Student: How does a binder hold on to a site that mixes greasy side chains, charged groups and a strand whose backbone needs hydrogen-bond partners? The target is the toxin CcdB from Pseudomonadota: MAHLDVFRNPDATTASVIPYVVDVQSELLADLPTHVVIPLAYPEAIETPILRLNPKVGVGDTALVVLTQDMASVSNRLLRHPVANLSPQRDEILAALDFLFTGF

The starting design, a 92-residue minibinder, is: SRSEEYIRQLRSALLVLEPLLLRVPLDREVLLNRRFIMDDGSVSVPLRIVVRGARVTIGPEINTDDPELRARIRAEIEAFAREVEAERRRRS

Structure prediction before any mutation:
């Protein structure tokens, strides 16, 4: 499943702080040339996380923070070979997106 | 061409962004720092997107030396911002 698939960060300039991205693109829009991704950063990368905006997730044994406010657009050609899927944390990730835009 | 592919990818990114910006309540201000990562690995420097009231401001930093492509990208972003502002005003 492509929704909430996790990929290695395709941006080499930030990969040491942000090892992964999560694809939050709607399955209805999965054929678009770019997908919306959210960075998954090491906890040290954010000084003052807002719990509803920046939920904690795990990829393998690595604990990470969802940097919802730093969402990016990535060519779907760079989203190859998913390493995990965050569907178990779907509700928290979607709530963070809702919080980002609506405040609720 | 590479220029046409870049514009196609930019339009795709803006298309997905539009409904998200329309969800922002008129009394809320949202600041986004967004990056665009193209299929050749190039990255535009973070775009500052400010939504305040009906207004949408997008300050592009465009990662290309091609002045014609830079102008096209600016035009796409400006047209997008105008369209979102118009729809936000219609809903206000």
């Amino acid at each position: 499943m492509a929704h909430l698939d996790v990929f290695r960060n395709p941006d080499a300039t930030t990969a040491s702080v942000i090892p992964y991205v999560v694809d939050v693109q709607s399955e209805l829009l999965a054929d678009l040339p770019t997908h919306v991704v959210i960075p998954l950063a090491y906890p040290e990368a954010i000084e003052t996380p807002i719990l509803r905006l920046n939920p904690k997730v795990g990829v393998g044994d690595t604990a990470l923070v969802v940097l919802t406010q730093d969402m990016a657009s990535v060519s779907n050609r760079l989203l190859r070979h998913p390493v995990a899927n965050l569907s178990p944390q779907r509700d928290e990730i979607l709530a963070a997106l809702d919080f980002l835009f609506t405040g609720f | 061409s590479r220029s046409e592919e870049y514009i196609r990818q930019l339009r795709s990114a803006l298309l997905v962004l539009e409904p998200l910006l329309l969800r922002v309540p008129l009394d809320r201000e949202v600041l986004l720092n967004r990056r665009f990562i193209m299929d050749d690995g190039s990255v535009s420097v973070p775009l500052r997107i400010v939504v305040r009231g009906a207004r949408v401001t997008i300050g592009p930093e465009i990662n290309t030396d091609d002045p014609e492509l830079r102008a096209r990208i600016r035009a796409e972003i400006e047209a997008f911002a105008r369209e979102v502002e118009a729809e936000r005003r219609r809903r206000s």

Tutor: It lays its first helix along nonpolar target residues, reaches the target's C-terminus with a loop, and pairs a strand with the target's strand around S73. Structures and effects on binding alike are a model's predictions, not measurements. Each trial is compared with the template, the best design so far.

Student: Trial 1 makes S12D and L20A. Binder S12 hydrogen-bonds to target T34 and touches P33, while binder L20 rests against target F101. What happens?

Tutor: Computed binding drops sharply, and the binder cannot be placed reliably. Aspartate may fit poorly in the serine's close polar contact, and alanine may fall short of the aromatic ring.

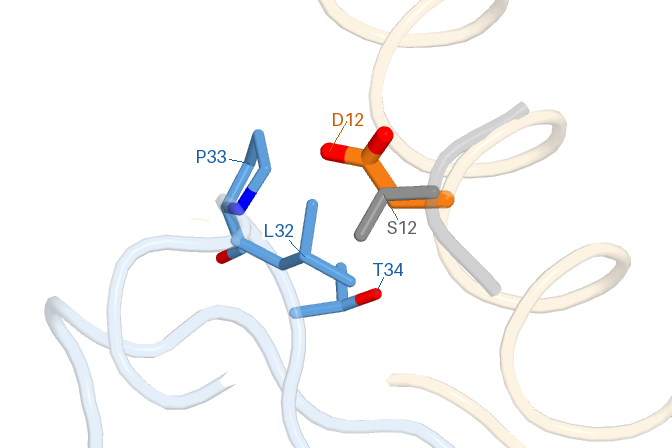
S12D is overlaid on the template's pose, with the old side chain gray, the new one orange, and target L32, P33 and T34 blue. Each close-up shows one of several predicted models, with close polar atoms joined by dashes; the discussion ignores those that don't recur across predictions.

Student: Trial 2 combines E5S, V24P and M38G. In the binder, E5 has no lasting contact, V24 meets target F101, and M38 grazes target S75 and L78.

Tutor: It underperforms badly in silico, leaving no trustworthy pose. Proline restricts the backbone and glycine loosens it, so either loop could lose its shape.

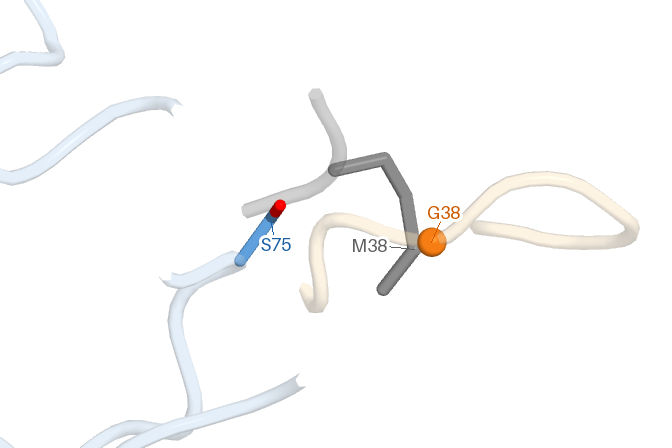
M38G is shown with target S75.

Student: What about trial 3, with L15P, V16N and R23G? Binder L15 and V16 touch target L32 and V36 respectively, and binder R23 forms a salt bridge with target D98.

Tutor: These are expected to reduce affinity greatly. The new contacts are uncertain, but a proline-distorted helix, a polar amide against valine and a missing charge pair are all plausible costs.

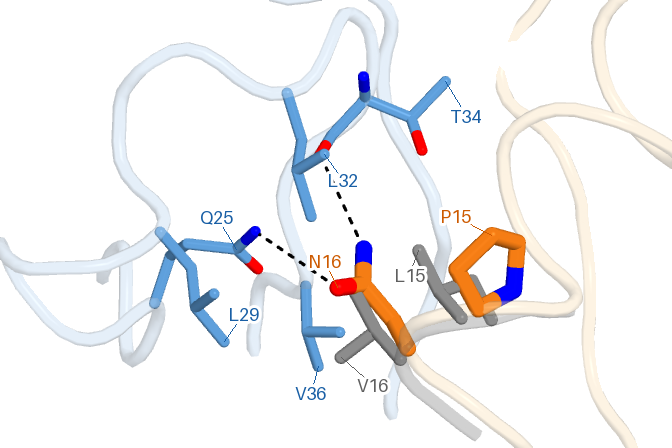
V16N and L15P appear near target L29, L32 and V36.

Student: Trial 4 makes L20P and L21K. Binder L20 leans on target F101, which binder L21 only brushes.

Tutor: Computed binding falls steeply, with no dependable arrangement of the chains. Proline probably disturbs the helix, though the lysine may contribute.

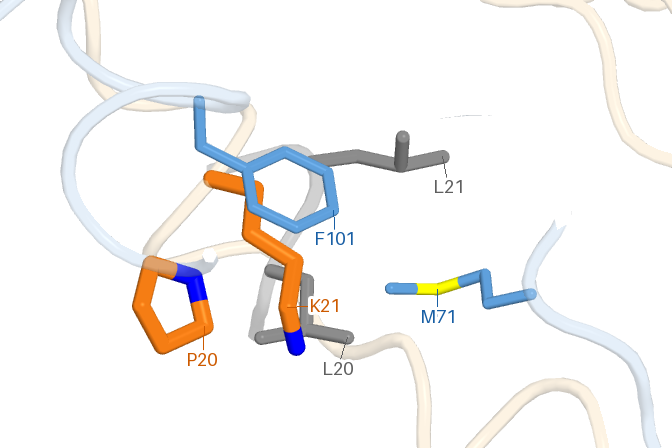
L20P and L21K are overlaid on the template's pose beside target M71 and F101.

Student: Trial 5 brings S12M, R28Y and N33D. Binder S12 bonds to target T34, binder R28 to the backbone of target F99 and L100, and binder N33 skims target Q69 through M71.

Tutor: The variant strongly underperforms in silico, and its placement is unresolved. Tyrosine cannot reproduce arginine's spread of hydrogen-bond donors, and methionine lacks serine's hydroxyl; either loss could matter.

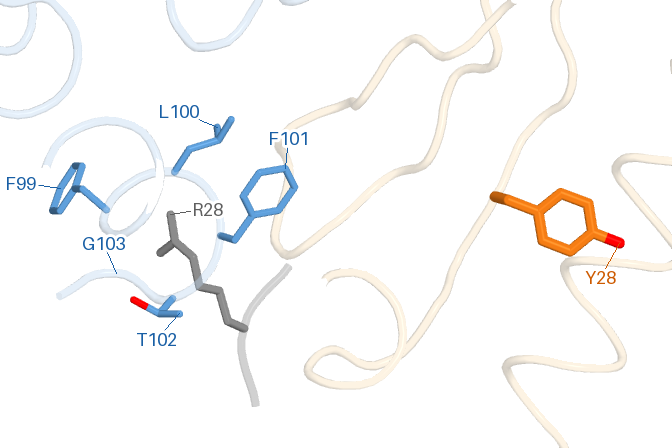
R28Y is overlaid on the template's pose near target F99 through G103.

Student: And L32Y with D39E, in trial 6? Binder L32 contacts target L100 and F101, and binder D39 pairs with target R77.

Tutor: Predicted affinity is much lower, with no reliable pose. Tyrosine may crowd the nonpolar patch, or glutamate's extra length may misplace the charge.

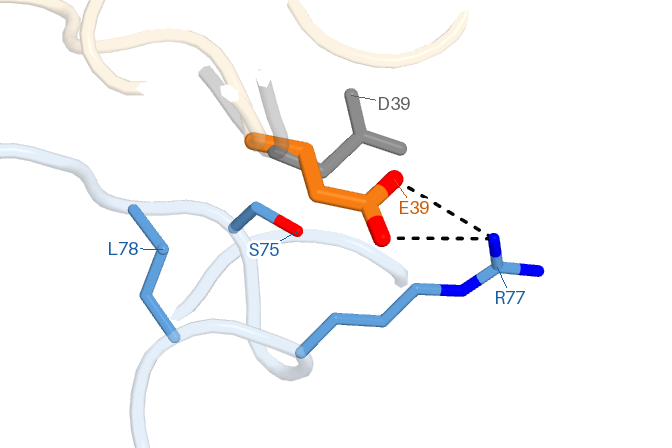
D39E is shown with target S75, R77 and L78.

Student: Trial 7 pairs S12M with R23S, changing the binder's partners for target T34 and D98.

Tutor: Computed binding goes far down, and no clear complex emerges. Both side chains lose specific polar interactions, so the blame cannot be divided.

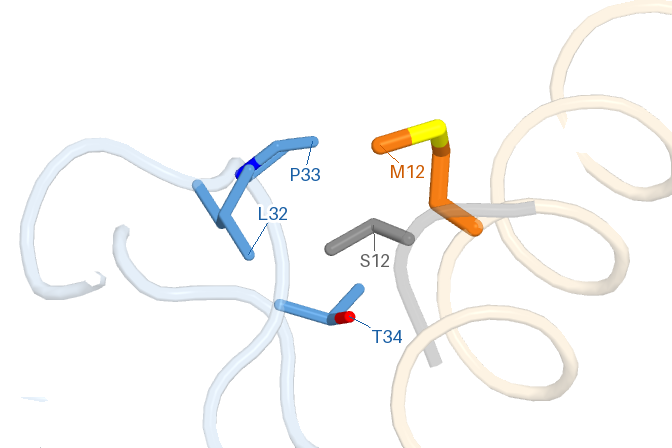
S12M appears beside target L32, P33 and T34.

Student: Trial 8 makes R34K and M38S. Binder R34 lies against target M71 and hydrogen-bonds to S73; binder M38 lightly meets target S75 and L78.

Tutor: A large reduction in affinity is expected, and the model offers no firm pose. Keeping a positive charge at binder position 34 is not enough, at least alongside M38S.

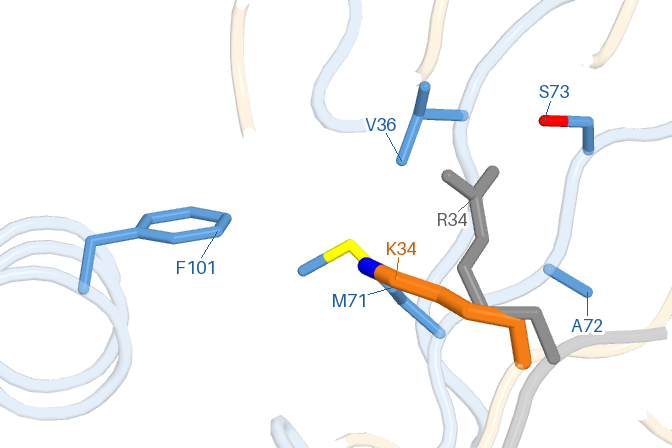
R34K is shown among target V36, M71, A72 and S73.

Student: Trial 9 has V24I and R28I. Binder V24 touches target F101, and binder R28 bonds to the target's backbone at F99 and L100.

Tutor: This underperforms by a wide margin in silico, without a credible pose. Isoleucine's side chain cannot donate hydrogen bonds, a likely cost, although V24I is not tested alone.

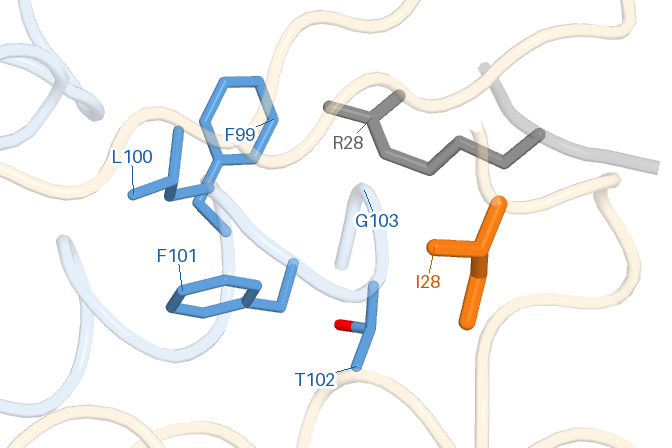
R28I is overlaid on the template's pose near target F99 through G103.

Student: Trial 10 uses L21P and R34N. Binder L21 is at the fringe of target F101, and binder R34 contacts target M71 and S73.

Tutor: Computed binding plunges, and the contacts cannot be read. Proline may bend the helix, while asparagine may be too short and polar to cover the target's methionine.

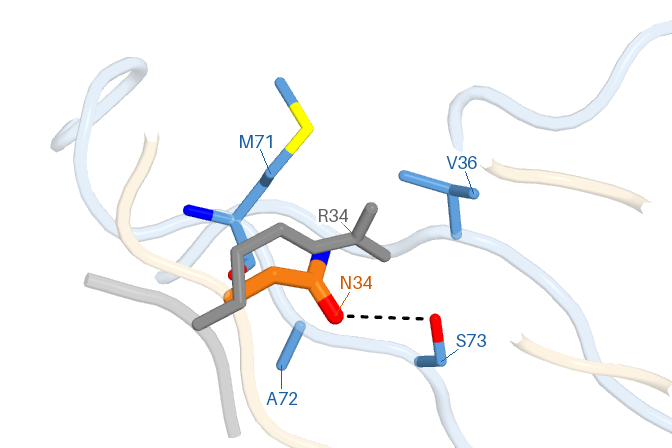
R34N appears with target V36, M71, A72 and S73.

Student: Trial 11 makes V16L and N33R. Binder V16 sits against target V36, and binder N33 has only glancing contact with target Q69 through M71.

Tutor: The pair is expected to reduce affinity severely. With no settled pose, the cause is unclear; leucine might be too large for the valine's place.

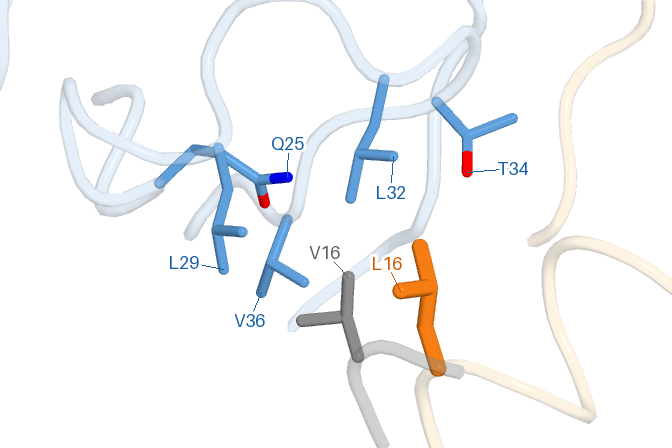
V16L is shown near target L32, T34 and V36.

Student: Trial 12 combines R34M and M38F. Again, binder R34 meets target M71 and S73, and binder M38 grazes target S75 and L78.

Tutor: It far outperforms the template in silico and replaces it. Binder M34 lies against target M71 and A72, while binder F38 only brushes target L78. The helix gains contacts with target M71, S73 and F101 and loses some at P33 and T34. A flexible, uncharged side chain plausibly suits the greasy surface around target M71, but neither substitution is isolated.

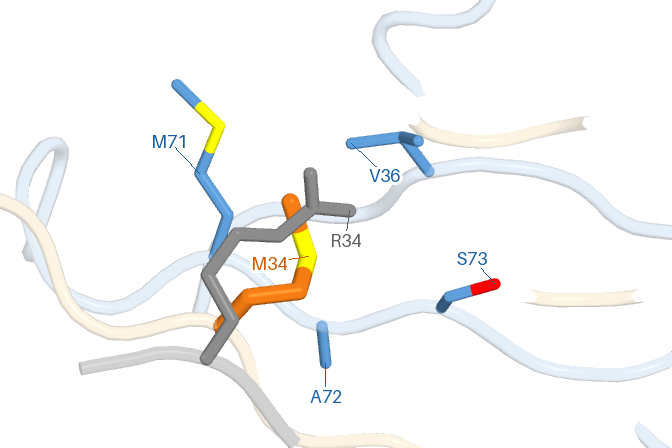
R34M is shown among target V36, M71, A72 and S73.

Student: Trial 13 makes A13G and I37Y. Binder A13 skims target V36 and S73; binder I37 touches target D11, A72 and V74 and pairs with the S73 backbone.

Tutor: Computed binding goes up, and this becomes the template. The backbone of binder G13 hydrogen-bonds to target T34, and binder Y37 adds bonds to target D11 and the S75 backbone. Glycine may let the helix settle closer, though either substitution could be responsible.

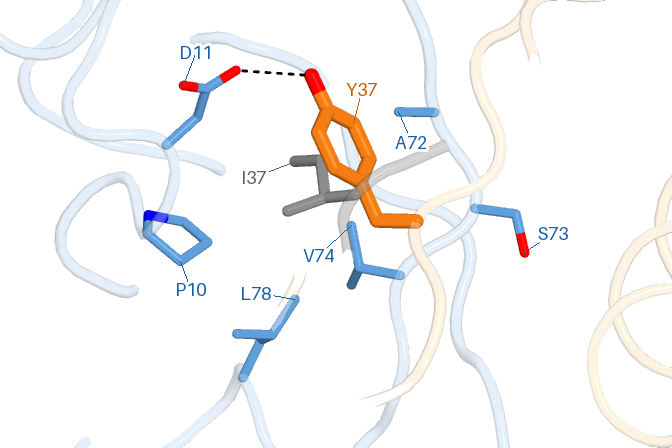
I37Y appears with target D11, A72, S73 and V74.

Student: Trial 14 tries L15E, R35Y and Y37I. Binder L15 touches target L32, binder R35 pairs with the target's S73 backbone, and binder Y37 bonds to target D11.

Tutor: Predicted affinity is about unchanged, so the template stays. Binder E15 still reaches target L32. Binder I37 gives up target D11, while binder Y35 adds backbone pairing with target M71 and contact with A72. Gains and losses may cancel.

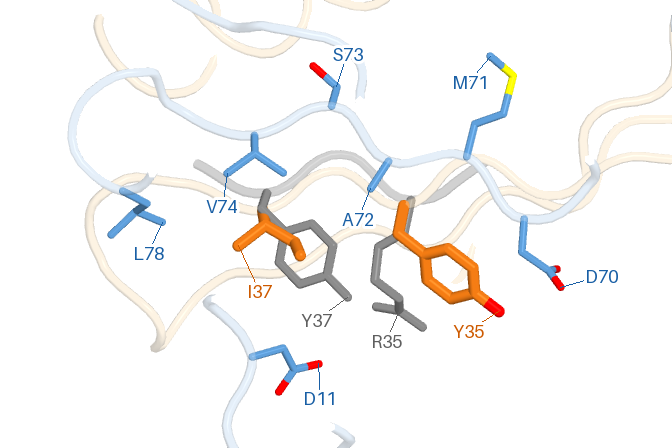
Y37I and R35Y are shown with target D11 and M71 through V74.

Student: Trial 15 makes just R35Y and Y37I, where the binder's old residues pair with the target's strand at S73 and S75.

Tutor: It also performs about level in silico and is not kept. Both new residues make the same contacts as in trial 14. That comparison suggests L15E matters little here, perhaps because glutamate's carbon stem can still touch target L32.

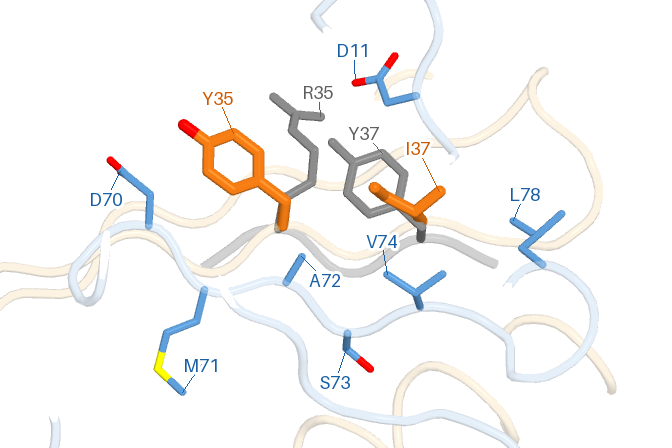
Y37I and R35Y appear near target D11, M71, S73 and V74.

Student: Trial 16 has S12T and D40R. Binder S12 hydrogen-bonds to both backbone and side chain of target T34; binder D40 hardly reaches target L78.

Tutor: Computed binding goes down. Binder T12 touches target L32 and P33 but loses the T34 bonds, as does binder G13, while binder R40 remains peripheral. Threonine's extra methyl group may push its hydroxyl out of position, though D40R could share the blame.

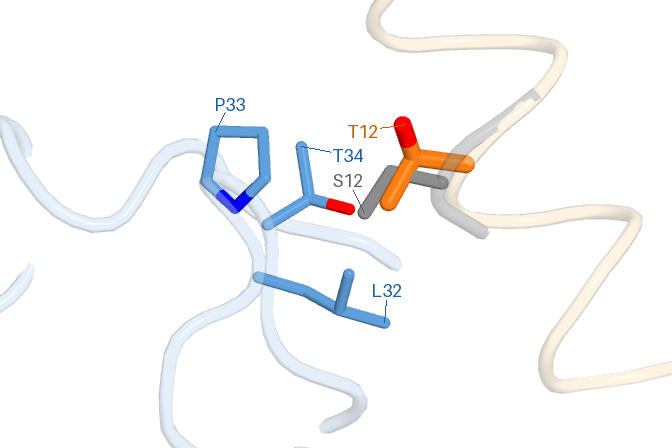
S12T is shown beside target L32, P33 and T34.

Student: Trial 17 combines L31A, Y37I and G41P. In the binder, L31 has no persistent contact, Y37 engages target D11 and the target's strand, and G41 grazes target L78.

Tutor: Together they are expected to enhance affinity, giving a new template. Binder I37 keeps the backbone pairing and contact with target V74, and binder D39 gains a hydrogen bond to target S75. Binder A31 only skims target Q69 and L100, and binder P41 has no stable partner. The contacts do not explain the gain well; proline might steady the loop.

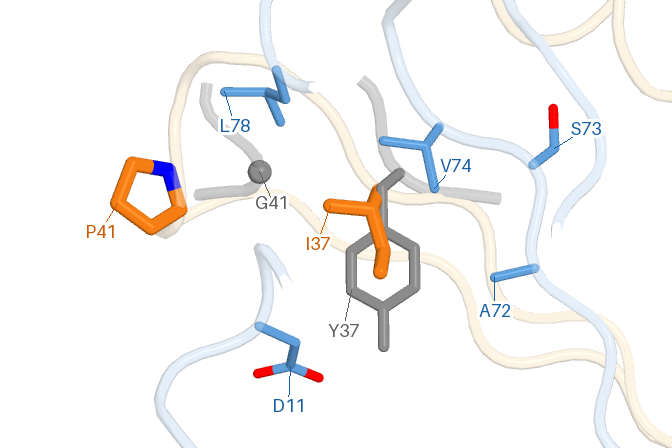
Y37I and G41P appear with target D11, V74 and L78.

Student: Trial 18 makes L20K and L32N. Both binder leucines touch target F101, and the latter also meets target Q69.

Tutor: It underperforms heavily in silico. Binder K20 still lies against target F101, but binder N32 makes only faint contact, and binder R28 loses its bonds to the target's backbone. Polar replacements probably cover this greasy patch poorly, unsettling the nearby loop.

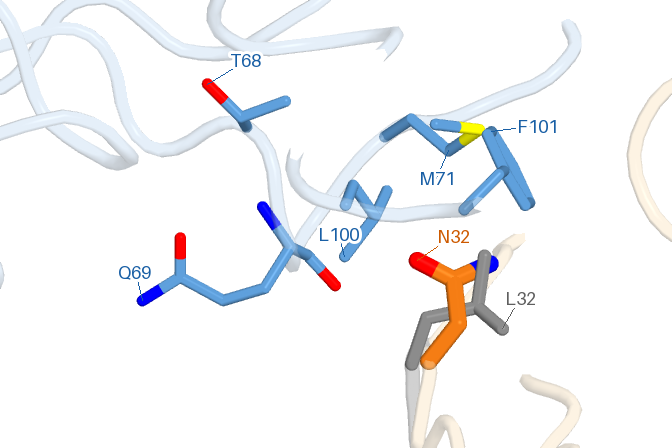
L32N is shown with target Q69, M71, L100 and F101.

Student: Which design is best overall?

Tutor: The template from trial 17, whose computed binding is far above the start's, with a confidently predicted interface. It carries A13G, L31A, R34M, M38F and G41P, with position 37 back to isoleucine: SRSEEYIRQLRSGLLVLEPLLLRVPLDREVALNMRFIFDDPSVSVPLRIVVRGARVTIGPEINTDDPELRARIRAEIEAFAREVEAERRRRS

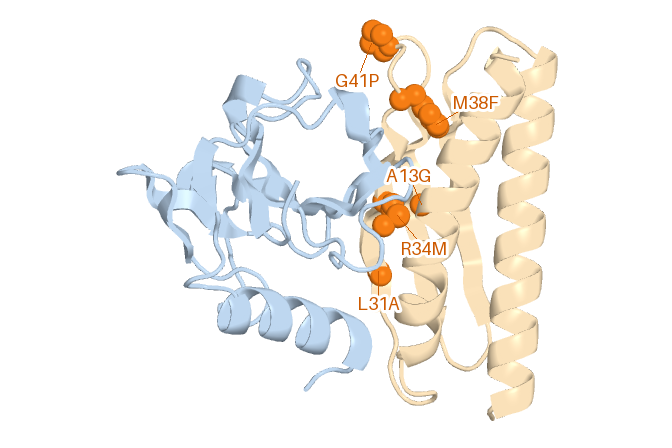
The final complex has the target pale blue, the binder pale orange, and side chains that differ from the start as orange spheres.

Student: So what does this target want from a binder?

Tutor: The predictions favor a binder strand, N33 through I37, paired by its backbone with target Q69 through S75. Its side chains have some latitude: arginine or tyrosine at 35, isoleucine or tyrosine at 37. Beside it they favor nonpolar cover, with binder M34 on target V36 and M71, binder V16 on target V36, and binder L20, V24, V30 and L32 around target F101.

Polar contacts frame that core. Small binder residues, S12 and G13, bond to target T34; binder R23 and D39 complement target D98 and R77; and binder R28 holds the backbone near the target's C-terminus.

Because substitutions come in groups, individual preferences remain inferences. Still, the predictions disfavor designs with proline at binder helix positions 15, 20 or 21, larger residues at 12, polar residues at 20 and 32, or no arginine at 23 or 28.